# Fitting a minibinder to the helical face of a DUF6673 protein

The surface covered by the binder was a largely helical face of a DUF6673 domain-containing protein from Lachnospiraceae. It combined a tryptophan and other nonpolar side chains with charged residues and a short loop. The binder was a minibinder of 65 residues that met this face with three helices and an amino-terminal loop. All structures and binding outcomes described here were computed, and none was measured in an assay.

Target sequence: MFIWNGEKLAFNFLDADMMKKFNDASKEMWKELGEYEEKNVKDGMMGPEGVANESEIMSRFFDAVFGEGSADKIFTAKHDLTERTKAVKKLYSIRDSQLADHEKRVNELSKLLGAE

Starting binder sequence: NSVPPTTILTLMLRVLREEYPGATDDELKEILKRVIDDPGALNEFMDRYFKALDAYDAAVAAAAQ

Computed backbone of the complex, before any changes:
Amino acid sequence: MFIWNGEKLAFNFLDADMMKKFNDASKEMWKELGEYEEKNVKDGMMGPEGVANESEIMSRFFDAVFGEGSADKIFTAKHDLTERTKAVKKLYSIRDSQLADHEKRVNELSKLLGAE
Amino acid sequence: NSVPPTTILTLMLRVLREEYPGATDDELKEILKRVIDDPGALNEFMDRYFKALDAYDAAVAAAAQ
Repeated sequence: MFIWNGEKLAFNFLDADMMKKFNDASKEMWKELGEYEEKNVKDGMMGPEGVANESEIMSRFFDAVFGEGSADKIFTAKHDLTERTKAVKKLYSIRDSQLADHEKRVNELSKLLGAE
Repeated sequence: NSVPPTTILTLMLRVLREEYPGATDDELKEILKRVIDDPGALNEFMDRYFKALDAYDAAVAAAAQ
């Protein structure tokens, strides 16, 4: 479950369809961010246009994972890059927790299989 | 004020430079493209990226105090 500004969006990274959506969207988002900055950002400095464009790239990431219109529902400002970056970080943290829970179950199974 | 501003790409390249300290920015960008294309590598890299972002945000907050 991903929760942002009281909006609740279902998220299970161990669901094959959701894993594919997340992985594909992640690849596209990081590619677009890198390409944007290579073309448009000088000396590691970004202005209002850069903030707006990267905010839109991150909004498309949430729409790709959770469905069209999701970013508009969960975010308070149209081009707040800080809010979006925090939301991406939170979603990656939830993914990491779900992976850790799975690895814990696998380790428990390994102990059972290694028992004599 | 005493912490230089950063961008997403700049921080990603800084994280990669920890593994490739002699690499140029162009070489690091090529490595980044390969990482992005590999879901397992990207997942591990993003864990390091967000730890680096946390450290950067903490440094900015400390400088503002």

Substitutions, chosen by a script, were made in the best design so far, and each new design was compared with it.

## The first helix and its leading loop

The first design combined I8F+Y49F. Binder Ile8, in helix 1, had touched target Trp30 and Leu33 and made a backbone hydrogen bond to Glu37, while binder Tyr49, in helix 3, lay against Trp30. By the model's reckoning, the variant was a stronger binder than the starting design, and both substitutions were kept. Phe8 preserved the old contacts and also rested against target Glu37, Glu54, Met58 and Thr85, whereas Phe49 still touched only Trp30. The larger ring at position 8 plausibly filled a pocket, although this design alone could not apportion the credit.

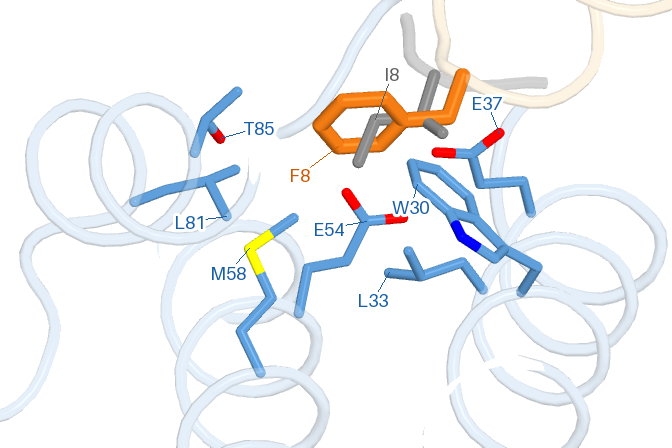
I8F is shown with target Trp30, Leu33, Glu54 and Met58; in the close-ups, the old side chain is gray, the new one orange and target residues blue. Only one of the repeated predictions is pictured each time, with dashes for its possible hydrogen bonds; a bond that most other predictions lack is treated as absent in the text.

F8I replaced the binder ring that stretched from target Trp30 to Thr85, leaving Phe49 in place. The model expected binding to fall sharply, so Phe8 stayed. Isoleucine's side chain reached only Trp30 and Leu33, and binder Pro5, Thr7 and Pro39 also lost contacts. This reversal isolated the value of Phe8 but left that of Y49F unsettled.

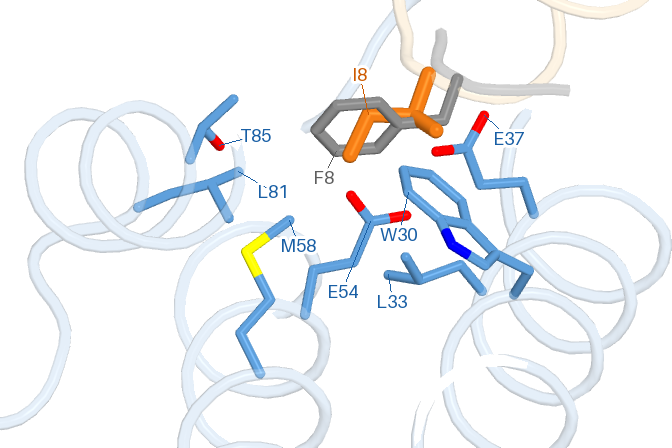
F8I is shown with target Trp30, Leu33, Met58 and Thr85.

T7K altered the binder's loop, where Thr7 hydrogen-bonded to target Glu37 and nestled against Gly44. Placed in the best design so far, it shifted predicted binding very unfavorably and was dropped. The model could not place this binder with confidence, so no new contacts could be read. Lysine might have complemented the glutamate's charge, but it was perhaps too long for the space.

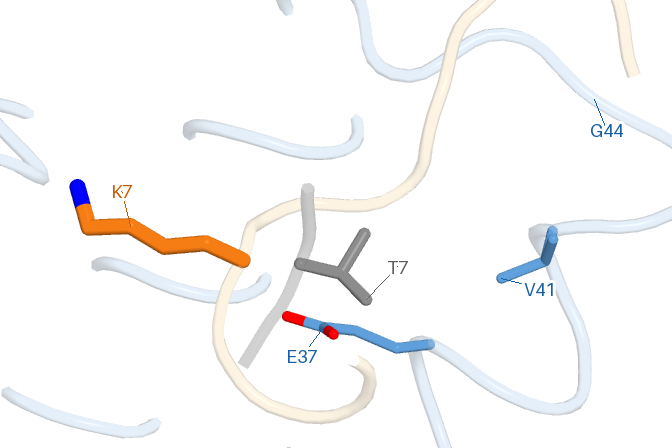
T7K is shown with target Glu37, Val41 and Gly44.

T7Q+I36K changed the same threonine together with binder Ile36, which lay in helix 2 against target Lys27 and Trp30. Once these substitutions were made, the binder was predicted to grip far more loosely, and neither was kept. Again no reliable bound arrangement emerged. Glutamine may have crowded the loop, or the new lysine may have been repelled by target Lys27; the effects could not be separated.

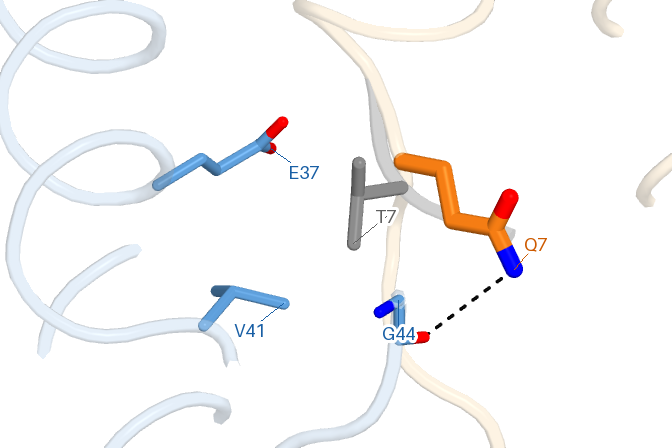
T7Q is shown with target Glu37, Val41 and Gly44.

## Helices 2 and 3

I36L exchanged the binder isoleucine beside target Lys27 and Trp30 for its isomer. The computed effect on binding was strongly detrimental, and Ile36 remained. Leucine still touched Trp30 but met Lys31 in place of Lys27. Binder Leu42 lost contact with target Trp30, as did binder Pro39 with target Asn23. Moving the side chain's branch point apparently disturbed the seating of the neighboring helix.

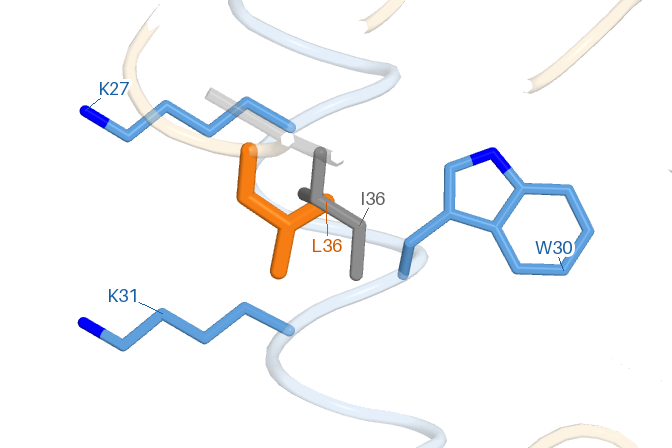
I36L is shown with target Lys27, Trp30 and Lys31.

D47K reversed a charge in binder helix 3, where Asp47 sat close to target Asp96. Given this substitution, the binder was predicted to bind better, and it became the best design so far. Lys47 only grazed Asp96 and formed no salt bridge. The gain therefore probably came from relieving repulsion between neighboring carboxylates.

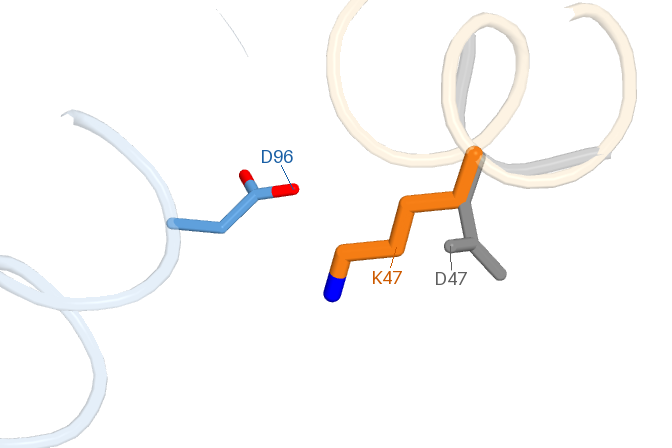
D47K is shown with target Asp96.

## The pocket around position 8

F8I was next tried in the design carrying Lys47, where binder Phe8 touched target Trp30, Leu33, Glu37, Glu54, Met58, Leu81 and Thr85. By the model's reckoning, this variant was a much weaker binder, and it was set aside. Isoleucine kept the backbone hydrogen bond but again lay against only Trp30 and Leu33, and binder Pro5 left target Met45. Improved electrostatics elsewhere evidently did not make up for an underfilled pocket.

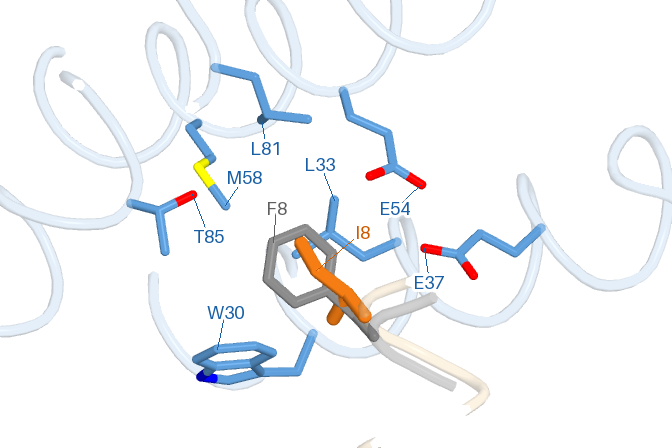
F8I is shown with target Trp30, Leu33, Met58 and Leu81.

F8L put a differently branched side chain in place of the same binder ring. The model expected binding to drop steeply, and leucine was not adopted. Its side chain touched only target Leu33. Farther away, binder Asp37 lost its salt bridge to target Lys27, and binder Pro39 and Leu42 lost contacts. Hydrophobicity without the ring's breadth seemed insufficient.

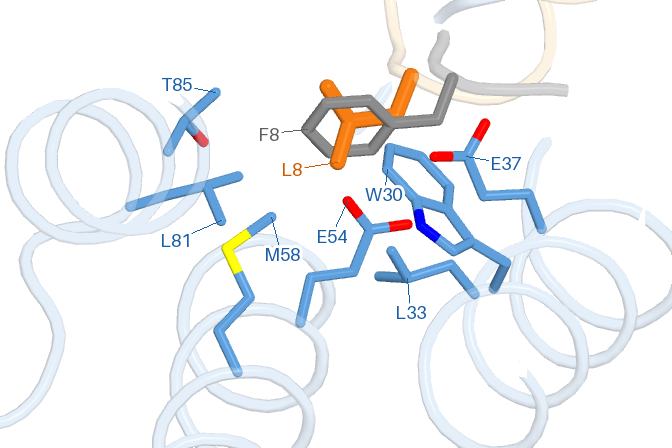
F8L is shown with target Trp30, Leu33 and Met58.

F8M offered a long, flexible chain where binder Phe8 had spanned the pocket. The substitution shifted computed binding far in the unfavorable direction and was discarded. Methionine reached target Met58 but missed Trp30 and Leu33, and the salt bridge from binder Lys29 to target Glu38 disappeared. A slender chain apparently could not touch the different walls at once, as a flat ring did.

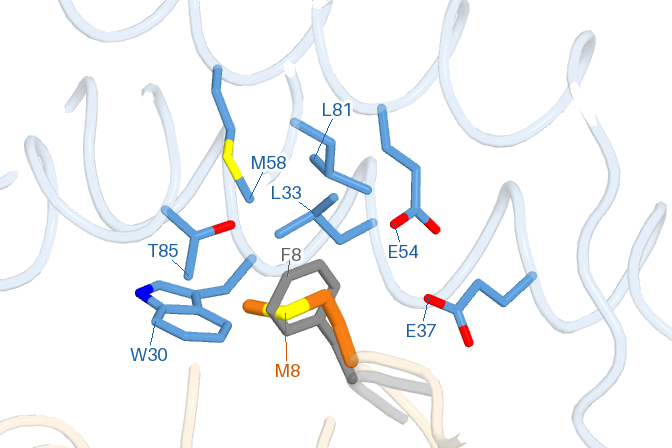
F8M is shown with target Trp30, Leu33 and Met58.

F8T set a small polar residue where the binder ring had met target Glu37, Glu54 and their nonpolar neighbors. With it, the modelled grip was far looser, so Phe8 was retained. Threonine hydrogen-bonded to both glutamates but rested only against Leu33. The new bonds, which would have competed with water, probably could not repay the lost nonpolar burial.

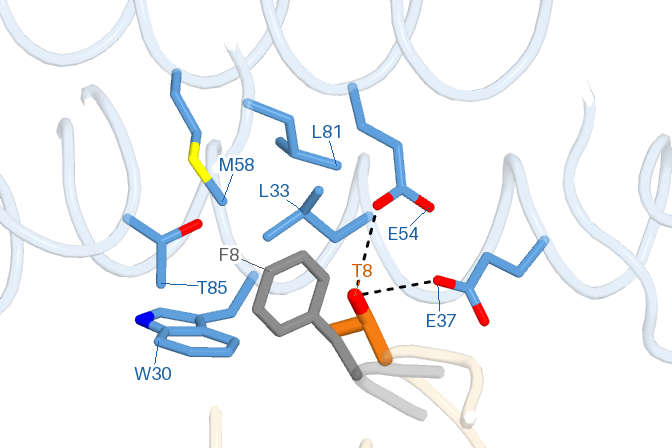
F8T is shown with target Leu33, Glu37 and Glu54.

## The charged rim

K29R+N43D changed binder Lys29, which formed a salt bridge with target Glu38, and binder Asn43, which hydrogen-bonded to and lay against target Arg95. The predicted effect on binding was detrimental, and the pair was dropped. Arg29 scarcely reached Glu38. Asp43 gained a salt bridge to Arg95 but brought a negative charge near target Asp96. The lost bridge or the new repulsion could have been responsible, as could the contacts that binder Phe8, Pro39 and Phe50 gave up.

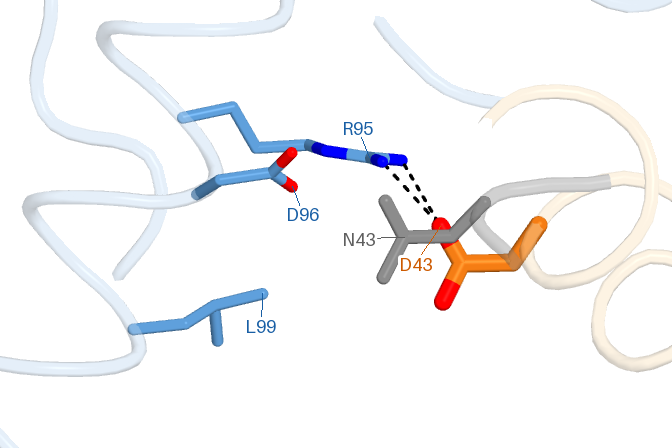
N43D is shown with target Arg95, Asp96 and Leu99.

N43Q lengthened the binder amide beside target Arg95 without adding charge. With this substitution, the binder was expected to bind better, and Gln43 was carried forward. Glutamine lay against Arg95 but lacked the hydrogen bond that asparagine had made. The contacts did not explain the gain, though they suggested that this bond was dispensable.

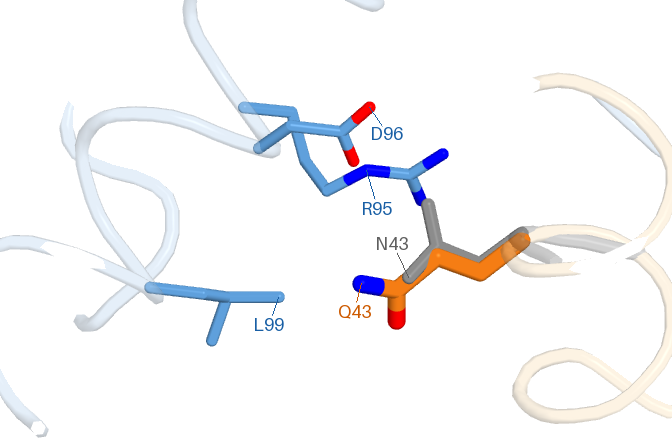
N43Q is shown with target Arg95, Asp96 and Leu99.

## The flanks of the central tryptophan

L9D+P39R replaced binder Leu9, which rested on target Glu37 and Glu38, and binder Pro39, which touched target Asn23 and Lys27. By the model's reckoning, the variant was a far weaker binder, and it was abandoned. Its position on the target was too uncertain for contacts to be assigned. Each substitution introduced a charge where like charges had been close by, so either might have caused repulsion.

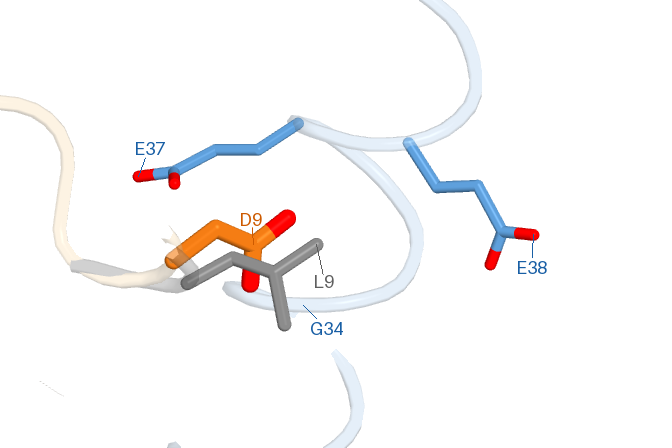
L9D is shown with target Gly34, Glu37 and Glu38.

T6R+L42F altered binder Thr6, which only brushed target Gly44, and binder Leu42, which fitted against target Ser26 and Trp30. The model expected a large fall in binding, and neither substitution was retained. Arg6 remained marginal, while Phe42 touched Trp30 but not Ser26. Binder Thr7 lost its hydrogen bond to target Glu37, and binder Pro5 and Leu9 lost contacts. The bulkier ring may have displaced the binder, but the arginine could also have disturbed the loop.

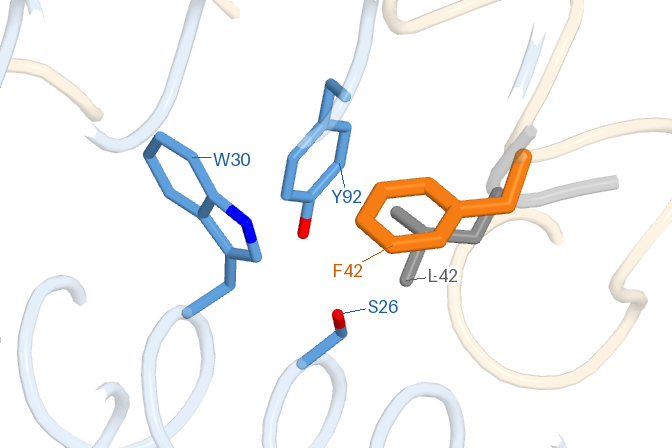
L42F is shown with target Ser26, Trp30 and Tyr92.

D37E+L53I changed binder Asp37, then joined to target Lys27 by a backbone hydrogen bond, and binder Leu53, at the fringe of target Thr85. Together they shifted predicted binding unfavorably and were not kept. The new glutamate lay against Lys27 and formed a salt bridge, while Ile53 had no persistent target contact. Binder Thr7 again lost its hydrogen bond, and binder Pro5 left target Met45. These distant losses may have outweighed the bridge, though neither substitution could be singled out.

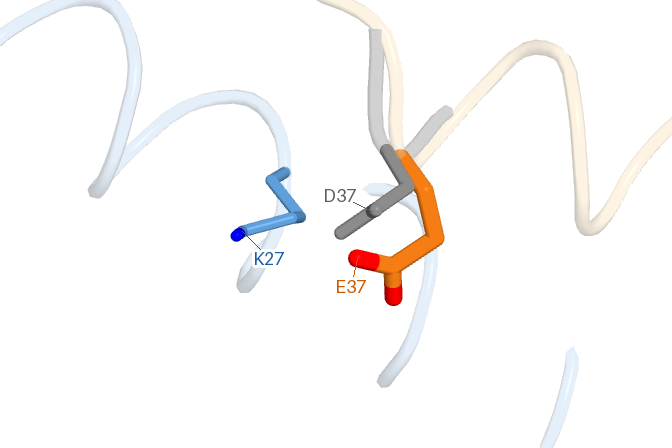
D37E is shown with target Lys27.

## Where the loops meet

T7S removed a methyl group from binder Thr7, which now touched target Glu37, Val41 and Gly44. Once it was made, the binder was expected to grip more loosely, so threonine stayed. Serine kept the hydrogen bond to Glu37 and added one between its backbone and that of Gly44, but lost Val41. Binder Pro5 and Phe8 also lost contacts. Taken with the longer replacements, this suggested a snug site that suited both threonine's hydroxyl and its methyl.

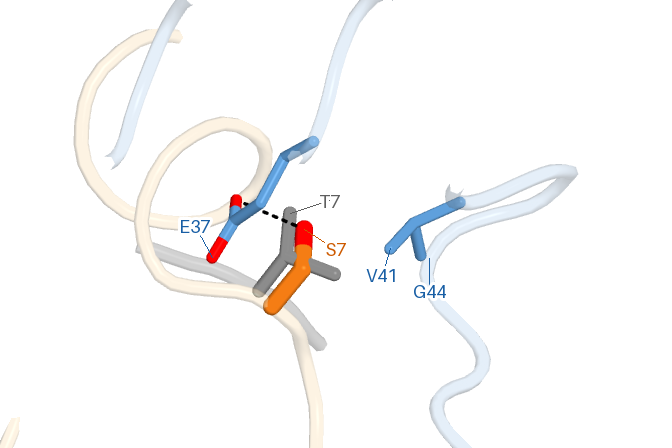
T7S is shown with target Glu37, Val41 and Gly44.

P5D+F8Y replaced binder Pro5, which lay against target Gly44 and Met45, and added a hydroxyl to the pocket-filling ring of binder Phe8. The modelled effect on binding was detrimental, and the pair was set aside. Asp5 hardly met Gly44. Tyr8 kept most of the pocket contacts and hydrogen-bonded to target Thr85, but no longer touched Trp30. Either loss might have mattered, so tyrosine's own effect remained unknown.

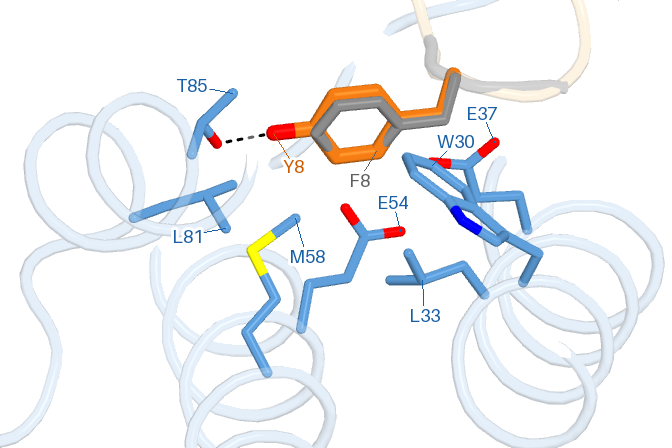
F8Y is shown with target Trp30, Leu33, Met58 and Thr85.

## What this surface asked of a binder

The best design overall carried I8F+N43Q+D47K+Y49F. It was predicted to bind far better than the starting design, and its interface was modelled with confidence.

Final binder sequence: NSVPPTTFLTLMLRVLREEYPGATDDELKEILKRVIDDPGALQEFMKRFFKALDAYDAAVAAAAQ

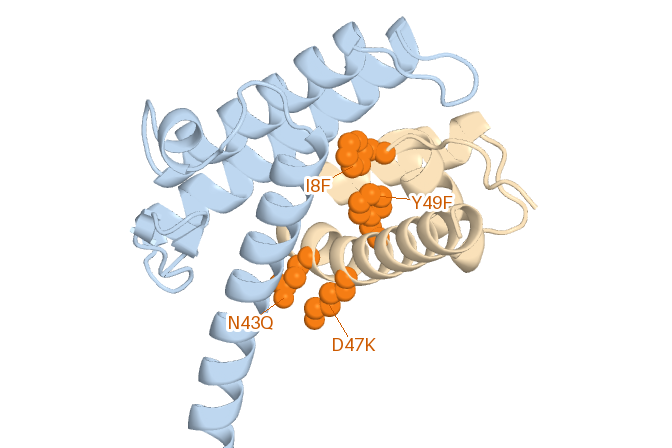
The final complex is shown with the target pale blue, the binder pale orange and the side chains that differ from the start as orange spheres.

The predictions favored a broad aromatic ring at binder position 8, with phenylalanine spanning target Trp30, Leu33, Met58, Leu81 and Thr85. They also favored threonine at position 7, against target Glu37 and Val41, and isoleucine at position 36, against target Lys27 and Trp30. Binder Met12, Leu42, Met46, Phe49 and Phe50 completed the nonpolar cover over Trp30, although none was tested alone.

At the rim, the predictions favored neutral glutamine at binder position 43, beside target Arg95, and lysine at position 47, near target Asp96. The best design also retained salt bridges from binder Lys29 to target Glu38 and from binder Asp54 to target Lys89.

The calculations argued against nonaromatic residues at position 8, longer or smaller ones at position 7, leucine at position 36 and a negative charge next to target Asp96. Added hydrogen bonds and salt bridges did not improve predicted binding in designs that also gave up close packing.